Scientist: The target is the CdiI immunity protein domain-containing protein from Amycolatopsis.
Target sequence: MTEFERYLRRAAEYHDDHPDQREGQAAFNQLKRERPDLAAEIRGTDLDPFDDSERLPAFLDHLATRMTRTVHLHPGKATA
The binder is a nanobody, numbered sequentially along the chain.
Starting sequence: QVQLQESGGGLVQPGGSLRLSCAASGRIGDFHFNSWFRQAPGKEREFVAVAISGLGIAFYADSVQGRFTVSRDDAKNTVYLQMNSLKPEDTAVYYCAIRDPQSGTPPYAYWGQGTQVTVSS

Predicted starting complex, target first:
Amino acid sequence: MTEFERYLRRAAEYHDDHPDQREGQAAFNQLKRERPDLAAEIRGTDLDPFDDSERLPAFLDHLATRMTRTVHLHPGKATA
Amino acid sequence: QVQLQESGGGLVQPGGSLRLSCAASGRIGDFHFNSWFRQAPGKEREFVAVAISGLGIAFYADSVQGRFTVSRDDAKNTVYLQMNSLKPEDTAVYYCAIRDPQSGTPPYAYWGQGTQVTVSS
Repeated sequence: MTEFERYLRRAAEYHDDHPDQREGQAAFNQLKRERPDLAAEIRGTDLDPFDDSERLPAFLDHLATRMTRTVHLHPGKATA
Repeated sequence: QVQLQESGGGLVQPGGSLRLSCAASGRIGDFHFNSWFRQAPGKEREFVAVAISGLGIAFYADSVQGRFTVSRDDAKNTVYLQMNSLKPEDTAVYYCAIRDPQSGTPPYAYWGQGTQVTVSS
């Protein structure tokens, strides 16, 4: 699977564990856990969904182009 | 080519429910985003929900979270939007879209014709 597909699964799990967060907030917080470099690039830009889940489509489209490594479902030593 | 056909719109009272359908025909990749957008008169089109094909995962706009649910029937290549606790603010034309986020930059998108939802007493 791709890094992006694994991120999507983990973001859904993260939001299940934090149901009071907005969708965009949870999605951003999970990205920060997996790819702090990408989270830093996105933070405060028009792609940042943290306070505005309307930005989710553009945010997800962007991640699909940046998280392209082949990874395992269980965390391995997949590092940049 | 992908063709999308929305249905299920109508007139409903505040607090009511509607179920929208989006049937897709044509060739679609295994991994794609099935999205709902809506546009009210004089406003920009806004995101409502996205379902990720093959993963059973969905994301929602803040304004509909907890009230709307998206689901997919893979055998019928159809996406549904269950809209509960409808408010006058939900009045809009609802559009279905399909994107392959890896098809290009920007990703190509296919759009339906739209279905009118009107919430009024």
All structures and binding outcomes discussed here are computed, not measured, and shouldn't be taken as experimental findings.
Verdict on F33Y/P101N, one substitution in CDR1 and one in CDR3?

Colleague: Detrimental, by a large predicted margin, so the parent sequence stays. In the parent, the binder's Phe33 rests against the target's Phe4 and Leu60, while Pro101 makes only slight contact with Ala64. With Tyr33 and Asn101, the model can't settle on a placement. Both substitutions add polarity, which may suit the greasy patch around Phe33 poorly, but the pair doesn't show which one matters.

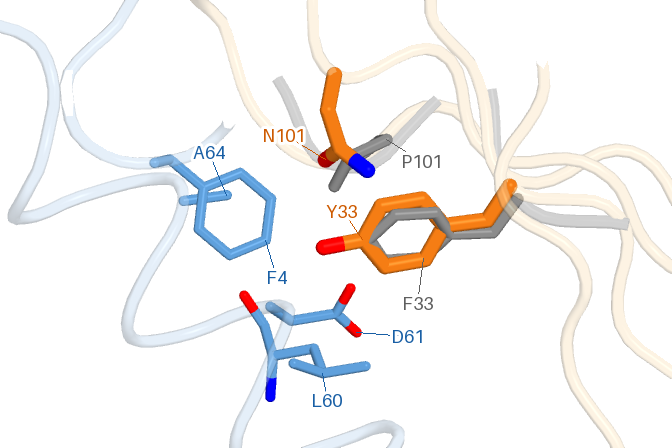
Close-up of F33Y and P101N with target residues Phe4, Leu60, Asp61 and Ala64; the old side chain is gray, the new one orange and the target blue. The close-ups each come from a single predicted structure, whose polar contacts are dashed; the text follows the consensus of the predictions, so the two can differ.

Scientist: What's the binding outcome of F31V/L55F, in CDR1 and CDR2?

Colleague: A predicted reduction, plain rather than large, and the parent sequence is kept. Phe31 lies against the target's Phe4, Glu5 and Leu8, but Val31 keeps only a slight touch on Glu5. At position 55, Leu sits on Leu8, whereas Phe shifts to Glu5. The binder's Tyr60 also loses its contact with Glu23. A likely reason is that Val is too small to replace the aromatic ring at 31, though L55F could contribute.

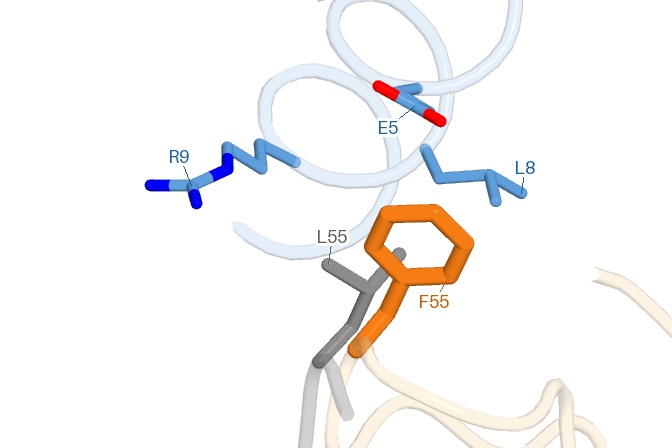
Close-up of L55F with target residues Glu5, Leu8 and Arg9.

Scientist: Would the F31E/F33R variant be preferred over the parent sequence for engaging the target? Both substitutions are in CDR1.

Colleague: No, the parent is predicted to bind far better, and it remains in place. Its two Phe side chains share the target's Phe4, with Phe31 also reaching Glu5 and Leu8 and Phe33 reaching Leu60. The variant has no reliable modelled pose. Charged groups probably pay a penalty among those hydrophobic residues, and Glu31 would also face a like charge at the target's Glu5.

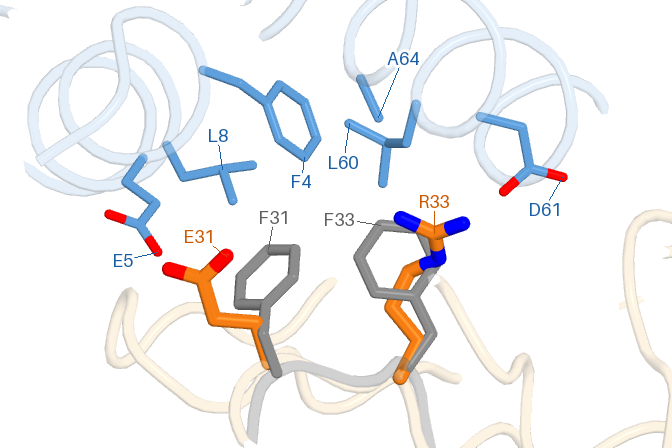
Close-up of F31E and F33R, the variant laid onto the earlier design's pose, with target residues Phe4, Glu5, Leu8, Leu60, Asp61 and Ala64.

Scientist: Evaluate the effect of I57V/R99G on the affinity of the binder for the target. That's CDR2 and CDR3.

Colleague: Predicted affinity increases, and both substitutions carry forward. Ile57 touches the target's Leu8, Arg9 and Ala12, while Val57 keeps just Ala12. Arg99 had a salt bridge with the target's Asp61, and Gly99 has no steady contact. Elsewhere, the binder's Tyr60 gains a backbone hydrogen bond to Glu23, Asp62 gains contact with Ser53, and Gln65 gains contact with Glu23. The smaller Val may let the framework settle closer, but the pair doesn't show whether losing Arg99 helps or is merely tolerated.

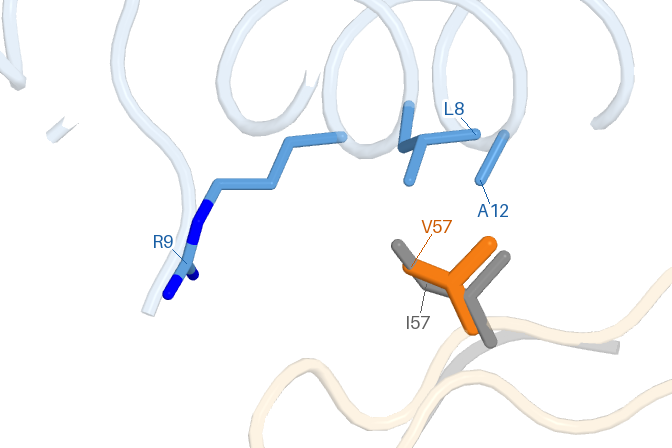
Close-up of I57V with target residues Leu8, Arg9 and Ala12.

Scientist: Could you give me your verdict on G54N/L55V, both in CDR2: a help, a hindrance, or neither for binding the target?

Colleague: A help, according to the predictions, so both join the parent sequence. Gly54 had no steady contact, whereas Asn54 forms a hydrogen bond with the target's Glu5. Val55 keeps Leu55's contacts with Glu5 and Leu8 and adds Arg9. The binder's Phe59 also gains Leu56. A polar amide facing an acidic residue is a sensible match, though the benefit can't be divided between the two neighbors.

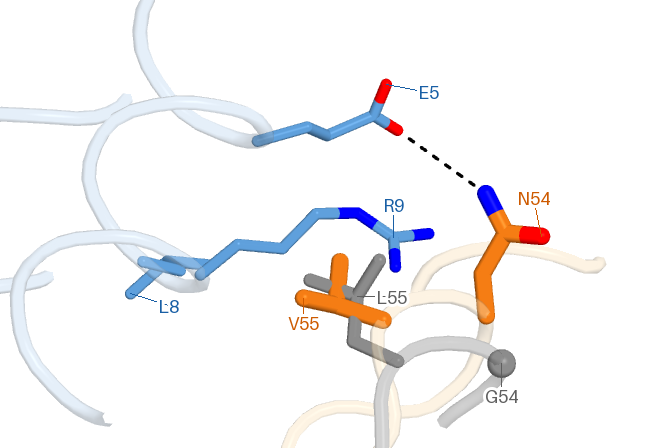
Close-up of G54N and L55V with target residues Glu5, Leu8 and Arg9.

Scientist: Verdict on N54Y/F59V, which changes that new Asn and another CDR2 residue?

Colleague: Detrimental, with a large predicted loss; the parent sequence is unchanged. Asn54 has its hydrogen bond to the target's Glu5, and Phe59 covers Leu8, Ala11, Leu56 and Leu60. No dependable pose emerges for the variant. Val is much smaller than Phe, so it probably can't fill the space among those four hydrophobic residues, but N54Y may share the blame.

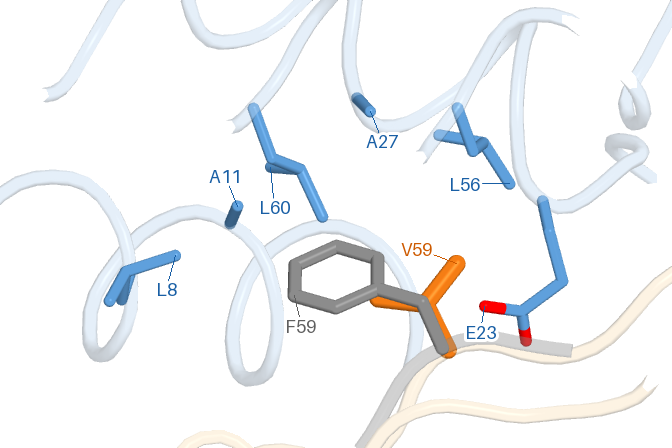
Close-up of F59V, the variant laid onto the earlier design's pose, with target residues Leu8, Ala11, Glu23, Ala27, Leu56 and Leu60.

Scientist: What's the binding outcome of V50S/V55L, again in CDR2?

Colleague: A large predicted reduction, so neither is kept. Val50 has only a light contact with the target's Leu60, while Val55 touches Glu5, Leu8 and Arg9. The variant's placement is uncertain. Leu55 was present in the starting design, although beside Gly54 rather than Asn54, so it isn't inherently unworkable. Ser50 brings polarity near a Leu, which may hurt, but the contacts don't settle the cause.

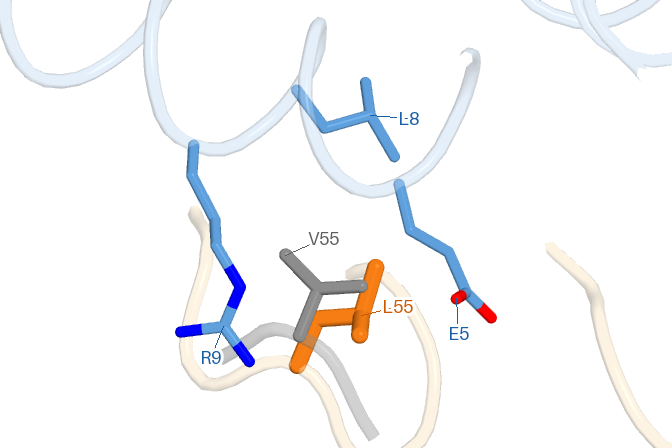
Close-up of V55L with target residues Glu5, Leu8 and Arg9.

Scientist: Would the F33K/V57F variant, with changes in CDR1 and CDR2, be preferred over the parent sequence for engaging the target?

Colleague: No, the parent is predicted to bind far better and is retained. Its Phe33 meets the target's Phe4 and Leu60, and its Val57 meets Leu8 and Ala12. The model finds no trustworthy arrangement for the replacements. Lys puts a charge where an aromatic ring met hydrophobic residues, and Phe57 is considerably bulkier than Val. Either could plausibly disrupt the fit.

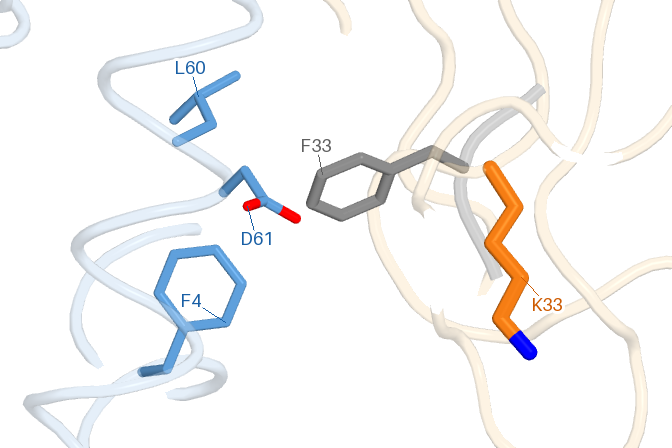
Close-up of F33K, the variant laid onto the earlier design's pose, with target residues Phe4, Leu60 and Asp61.

Scientist: Evaluate the effect of F33L/I52R on the affinity of the binder for the target. These are in CDR1 and CDR2.

Colleague: Predicted affinity decreases strongly, and the parent sequence stands. Phe33 has its contacts with the target's Phe4 and Leu60, and Ile52 sits on Leu8. Neither replacement has a clear modelled position. Arg52 would set a charge against a Leu, a likely problem. Leu33 stays hydrophobic but gives up the aromatic ring, so its share of the loss is harder to judge.

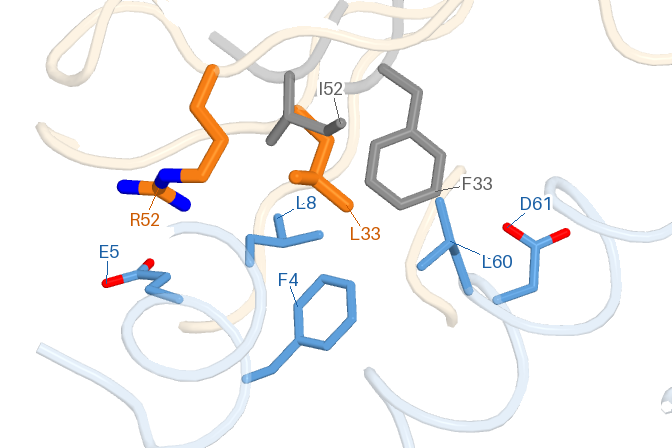
Close-up of F33L and I52R with target residues Phe4, Glu5, Leu8, Leu60 and Asp61.

Scientist: Could you give me your verdict on F31Y/F59M, in CDR1 and CDR2: a help, a hindrance, or neither?

Colleague: A hindrance, and a large one in the predictions; the parent sequence continues. Tyr31 has only weak contact with the target's Phe4 and Glu5, which Phe31 engages firmly. Met59 keeps Leu56 and Leu60 but exchanges Leu8 and Ala11 for Glu23. Asn54 also loses its hydrogen bond to Glu5. Met lacks Phe's flat ring, which may explain the poorer cover, though both substitutions weaken contacts.

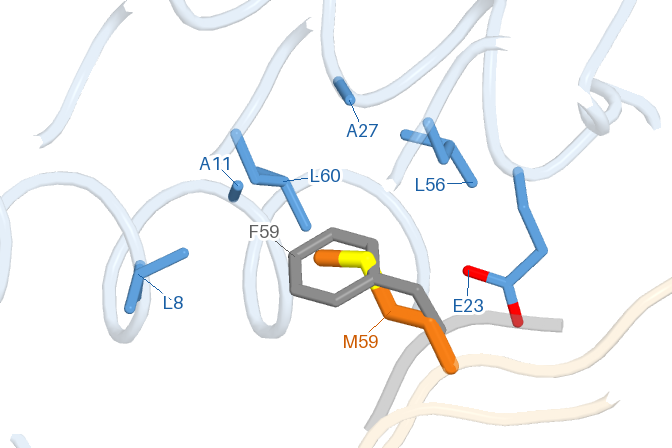
Close-up of F59M with target residues Leu8, Ala11, Glu23, Ala27, Leu56 and Leu60.

Scientist: Verdict on V57L/P106R, in CDR2 and CDR3?

Colleague: Detrimental, again by a wide predicted margin, so the parent sequence is kept. Leu57 retains Val57's contacts with the target's Leu8 and Ala12, and position 106 has no steady contact before or after. The visible losses are in the binder's framework: Phe47 loses its backbone hydrogen bond to Glu54, and Asp62 loses its contacts with Ser53. Leu's extra size might shift the binder, but the contacts don't establish that.

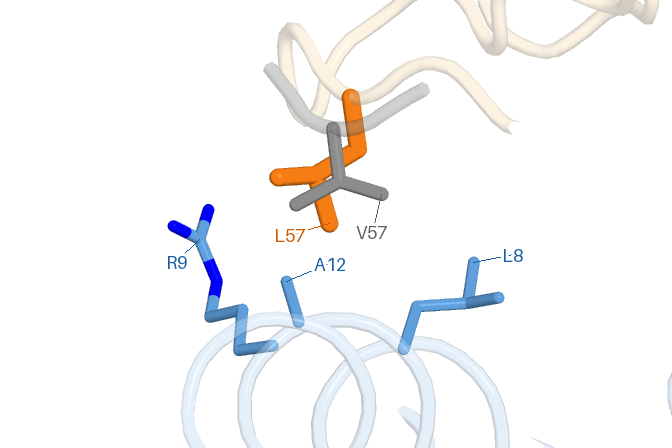
Close-up of V57L with target residues Leu8, Arg9 and Ala12.

Scientist: What's the binding outcome of F33L/V57Y? Leu33 returns here with a different CDR2 partner.

Colleague: A large predicted reduction, leaving the parent sequence in place. Phe33's contacts with the target's Phe4 and Leu60, and Val57's with Leu8 and Ala12, give way to an unresolved pose. Tyr57 is both larger and more polar than Val, a likely poor match for that spot. Leu33 has now fared badly with two partners, which raises suspicion without isolating it.

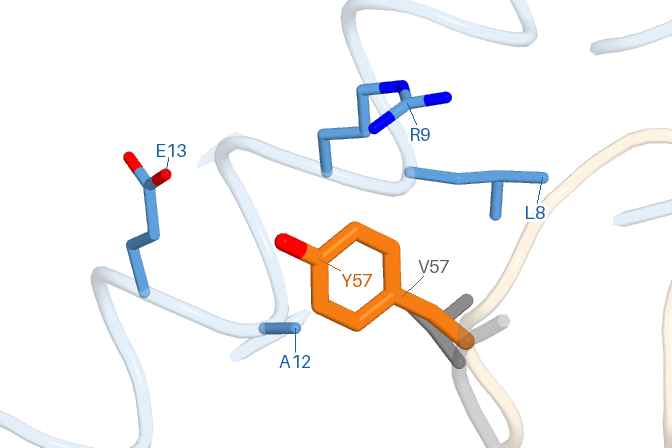
Close-up of V57Y with target residues Leu8, Arg9, Ala12 and Glu13.

Scientist: Would the A58T/G99R variant be preferred over the parent sequence for engaging the target? It changes CDR2 and restores the starting Arg in CDR3.

Colleague: Yes, it's predicted to bind better, and both substitutions carry forward. Gly99 had no steady contact, while Arg99 forms a salt bridge with the target's Asp61. The side chain of the binder's Gln102 also gains a hydrogen bond to the backbone of Ala64. Position 58 makes only marginal contact with Glu23 either way. Opposite charges make Arg99 the likelier contributor, but Thr58 isn't tested alone.

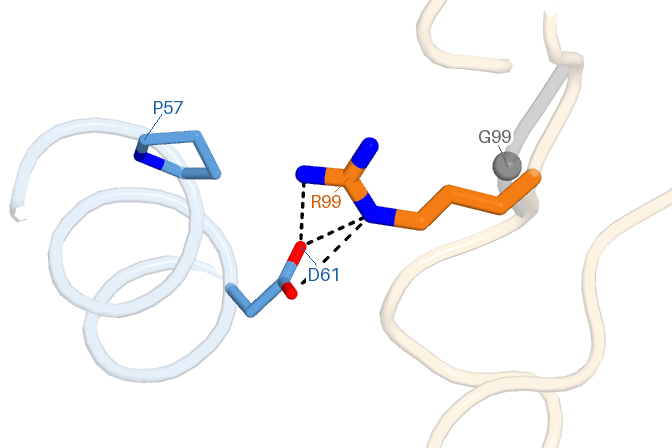
Close-up of G99R with target residues Pro57 and Asp61.

Scientist: Evaluate the effect of I52D/N54P on the affinity of the binder for the target. Both are in CDR2.

Colleague: Predicted affinity decreases sharply, and the parent sequence remains. Ile52 rests on the target's Leu8, and Asn54 has its hydrogen bond to Glu5. The variant gives no firm pose. Asp52 would place a charge against Leu8, and Pro54 lacks the amide side chain that Asn offers Glu5. Either is a reasonable suspect.

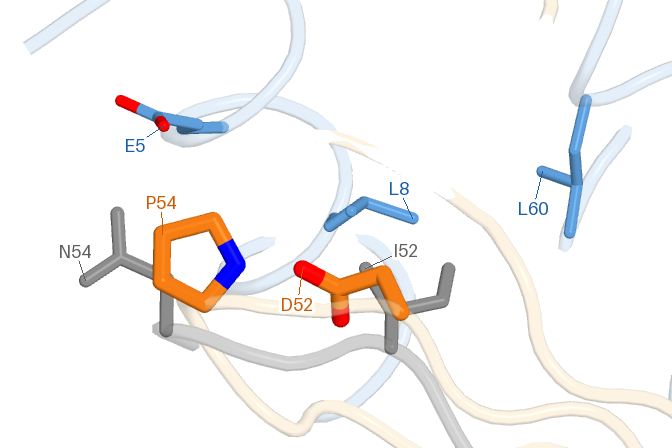
Close-up of I52D and N54P with target residues Glu5, Leu8 and Leu60.

Scientist: Could you give me your verdict on I52V/V57N, also in CDR2: a help, a hindrance, or neither?

Colleague: A hindrance, with a large predicted loss, so the parent sequence stays. Val52 keeps Ile52's contact with the target's Leu8. Asn57 gains a side-chain hydrogen bond to the backbone of Leu8 but loses Ala12. Contacts from the binder's Asp62 to Ser53 and Gln65 to Glu23 disappear too. Asn's polarity may suit this hydrophobic spot poorly despite the new bond, though I52V isn't cleared.

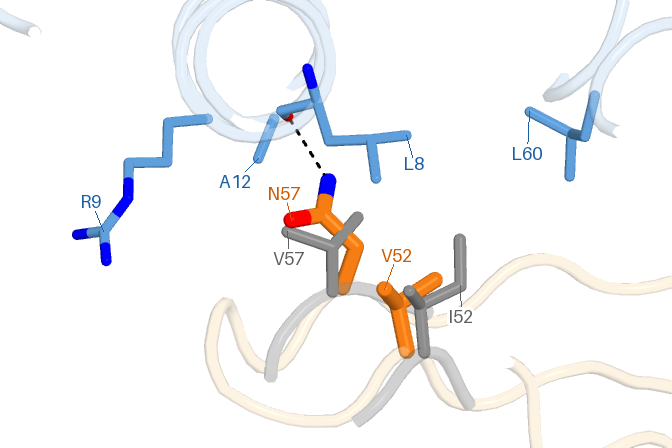
Close-up of I52V and V57N with target residues Leu8, Arg9, Ala12 and Leu60.

Scientist: Verdict on F31M/F59N, in CDR1 and CDR2?

Colleague: Detrimental, and strongly so in the predictions; the parent sequence is retained. Phe31 touches the target's Phe4 and Glu5, and Phe59 covers Leu8, Leu56 and Leu60. The variant's pose can't be pinned down. Asn59 is small and polar where a large hydrophobic ring had been, a probable cost, while Met31 gives up the other ring.

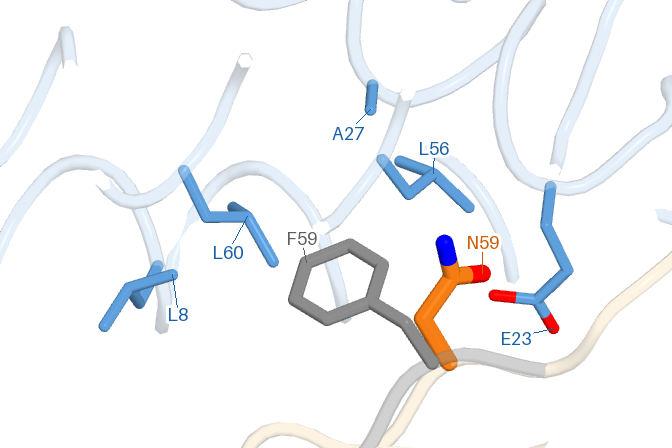
Close-up of F59N, the variant laid onto the earlier design's pose, with target residues Leu8, Glu23, Ala27, Leu56 and Leu60.

Scientist: Which sequence is the overall best, then?

Colleague: The parent sequence that took on A58T/G99R. It differs from the start by G54N, L55V, I57V and A58T, with Arg99 back in place, and is predicted to bind far better than the starting design.
Final sequence: QVQLQESGGGLVQPGGSLRLSCAASGRIGDFHFNSWFRQAPGKEREFVAVAISNVGVTFYADSVQGRFTVSRDDAKNTVYLQMNSLKPEDTAVYYCAIRDPQSGTPPYAYWGQGTQVTVSS

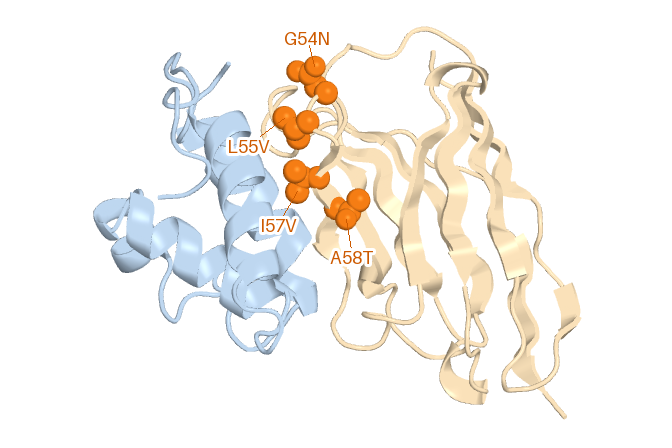
The whole final complex, with the target pale blue, the binder pale orange and the side chains that differ from the start shown as orange spheres.

Scientist: So what does this target want from a binder?

Colleague: The predictions favor an aromatic, hydrophobic core: Phe31 and Phe33 at the target's Phe4, and Phe59 across Leu8, Leu56 and Leu60. Every replacement tried at these positions fell behind, including Tyr at 31 and 33, but always with a partner substitution, so the individual costs are unknown.

Around that core, CDR2 favors a close fit. Ile52 covers Leu8, and charged replacements there are best avoided; Val is unresolved. Val57 suits the space by Leu8 and Ala12, while variants with Leu, Phe, Tyr or Asn lost ground. Val55 works in the best design, Leu served in the starting one, and Phe appeared only in a weaker pair.

Polar groups belong at the edges. Asn54 suits Glu5, where Tyr and Pro fared badly in pairs. Arg99 matches Asp61, yet its earlier removal was part of an improved pair, so it looks useful rather than essential. The framework contacts of Phe47 with Glu54 and Asp62 with Ser53 also seem worth preserving, though neither residue was itself substituted. Above all, the predictions advise against putting charge into the hydrophobic center or assuming that a bulkier side chain will fill it better.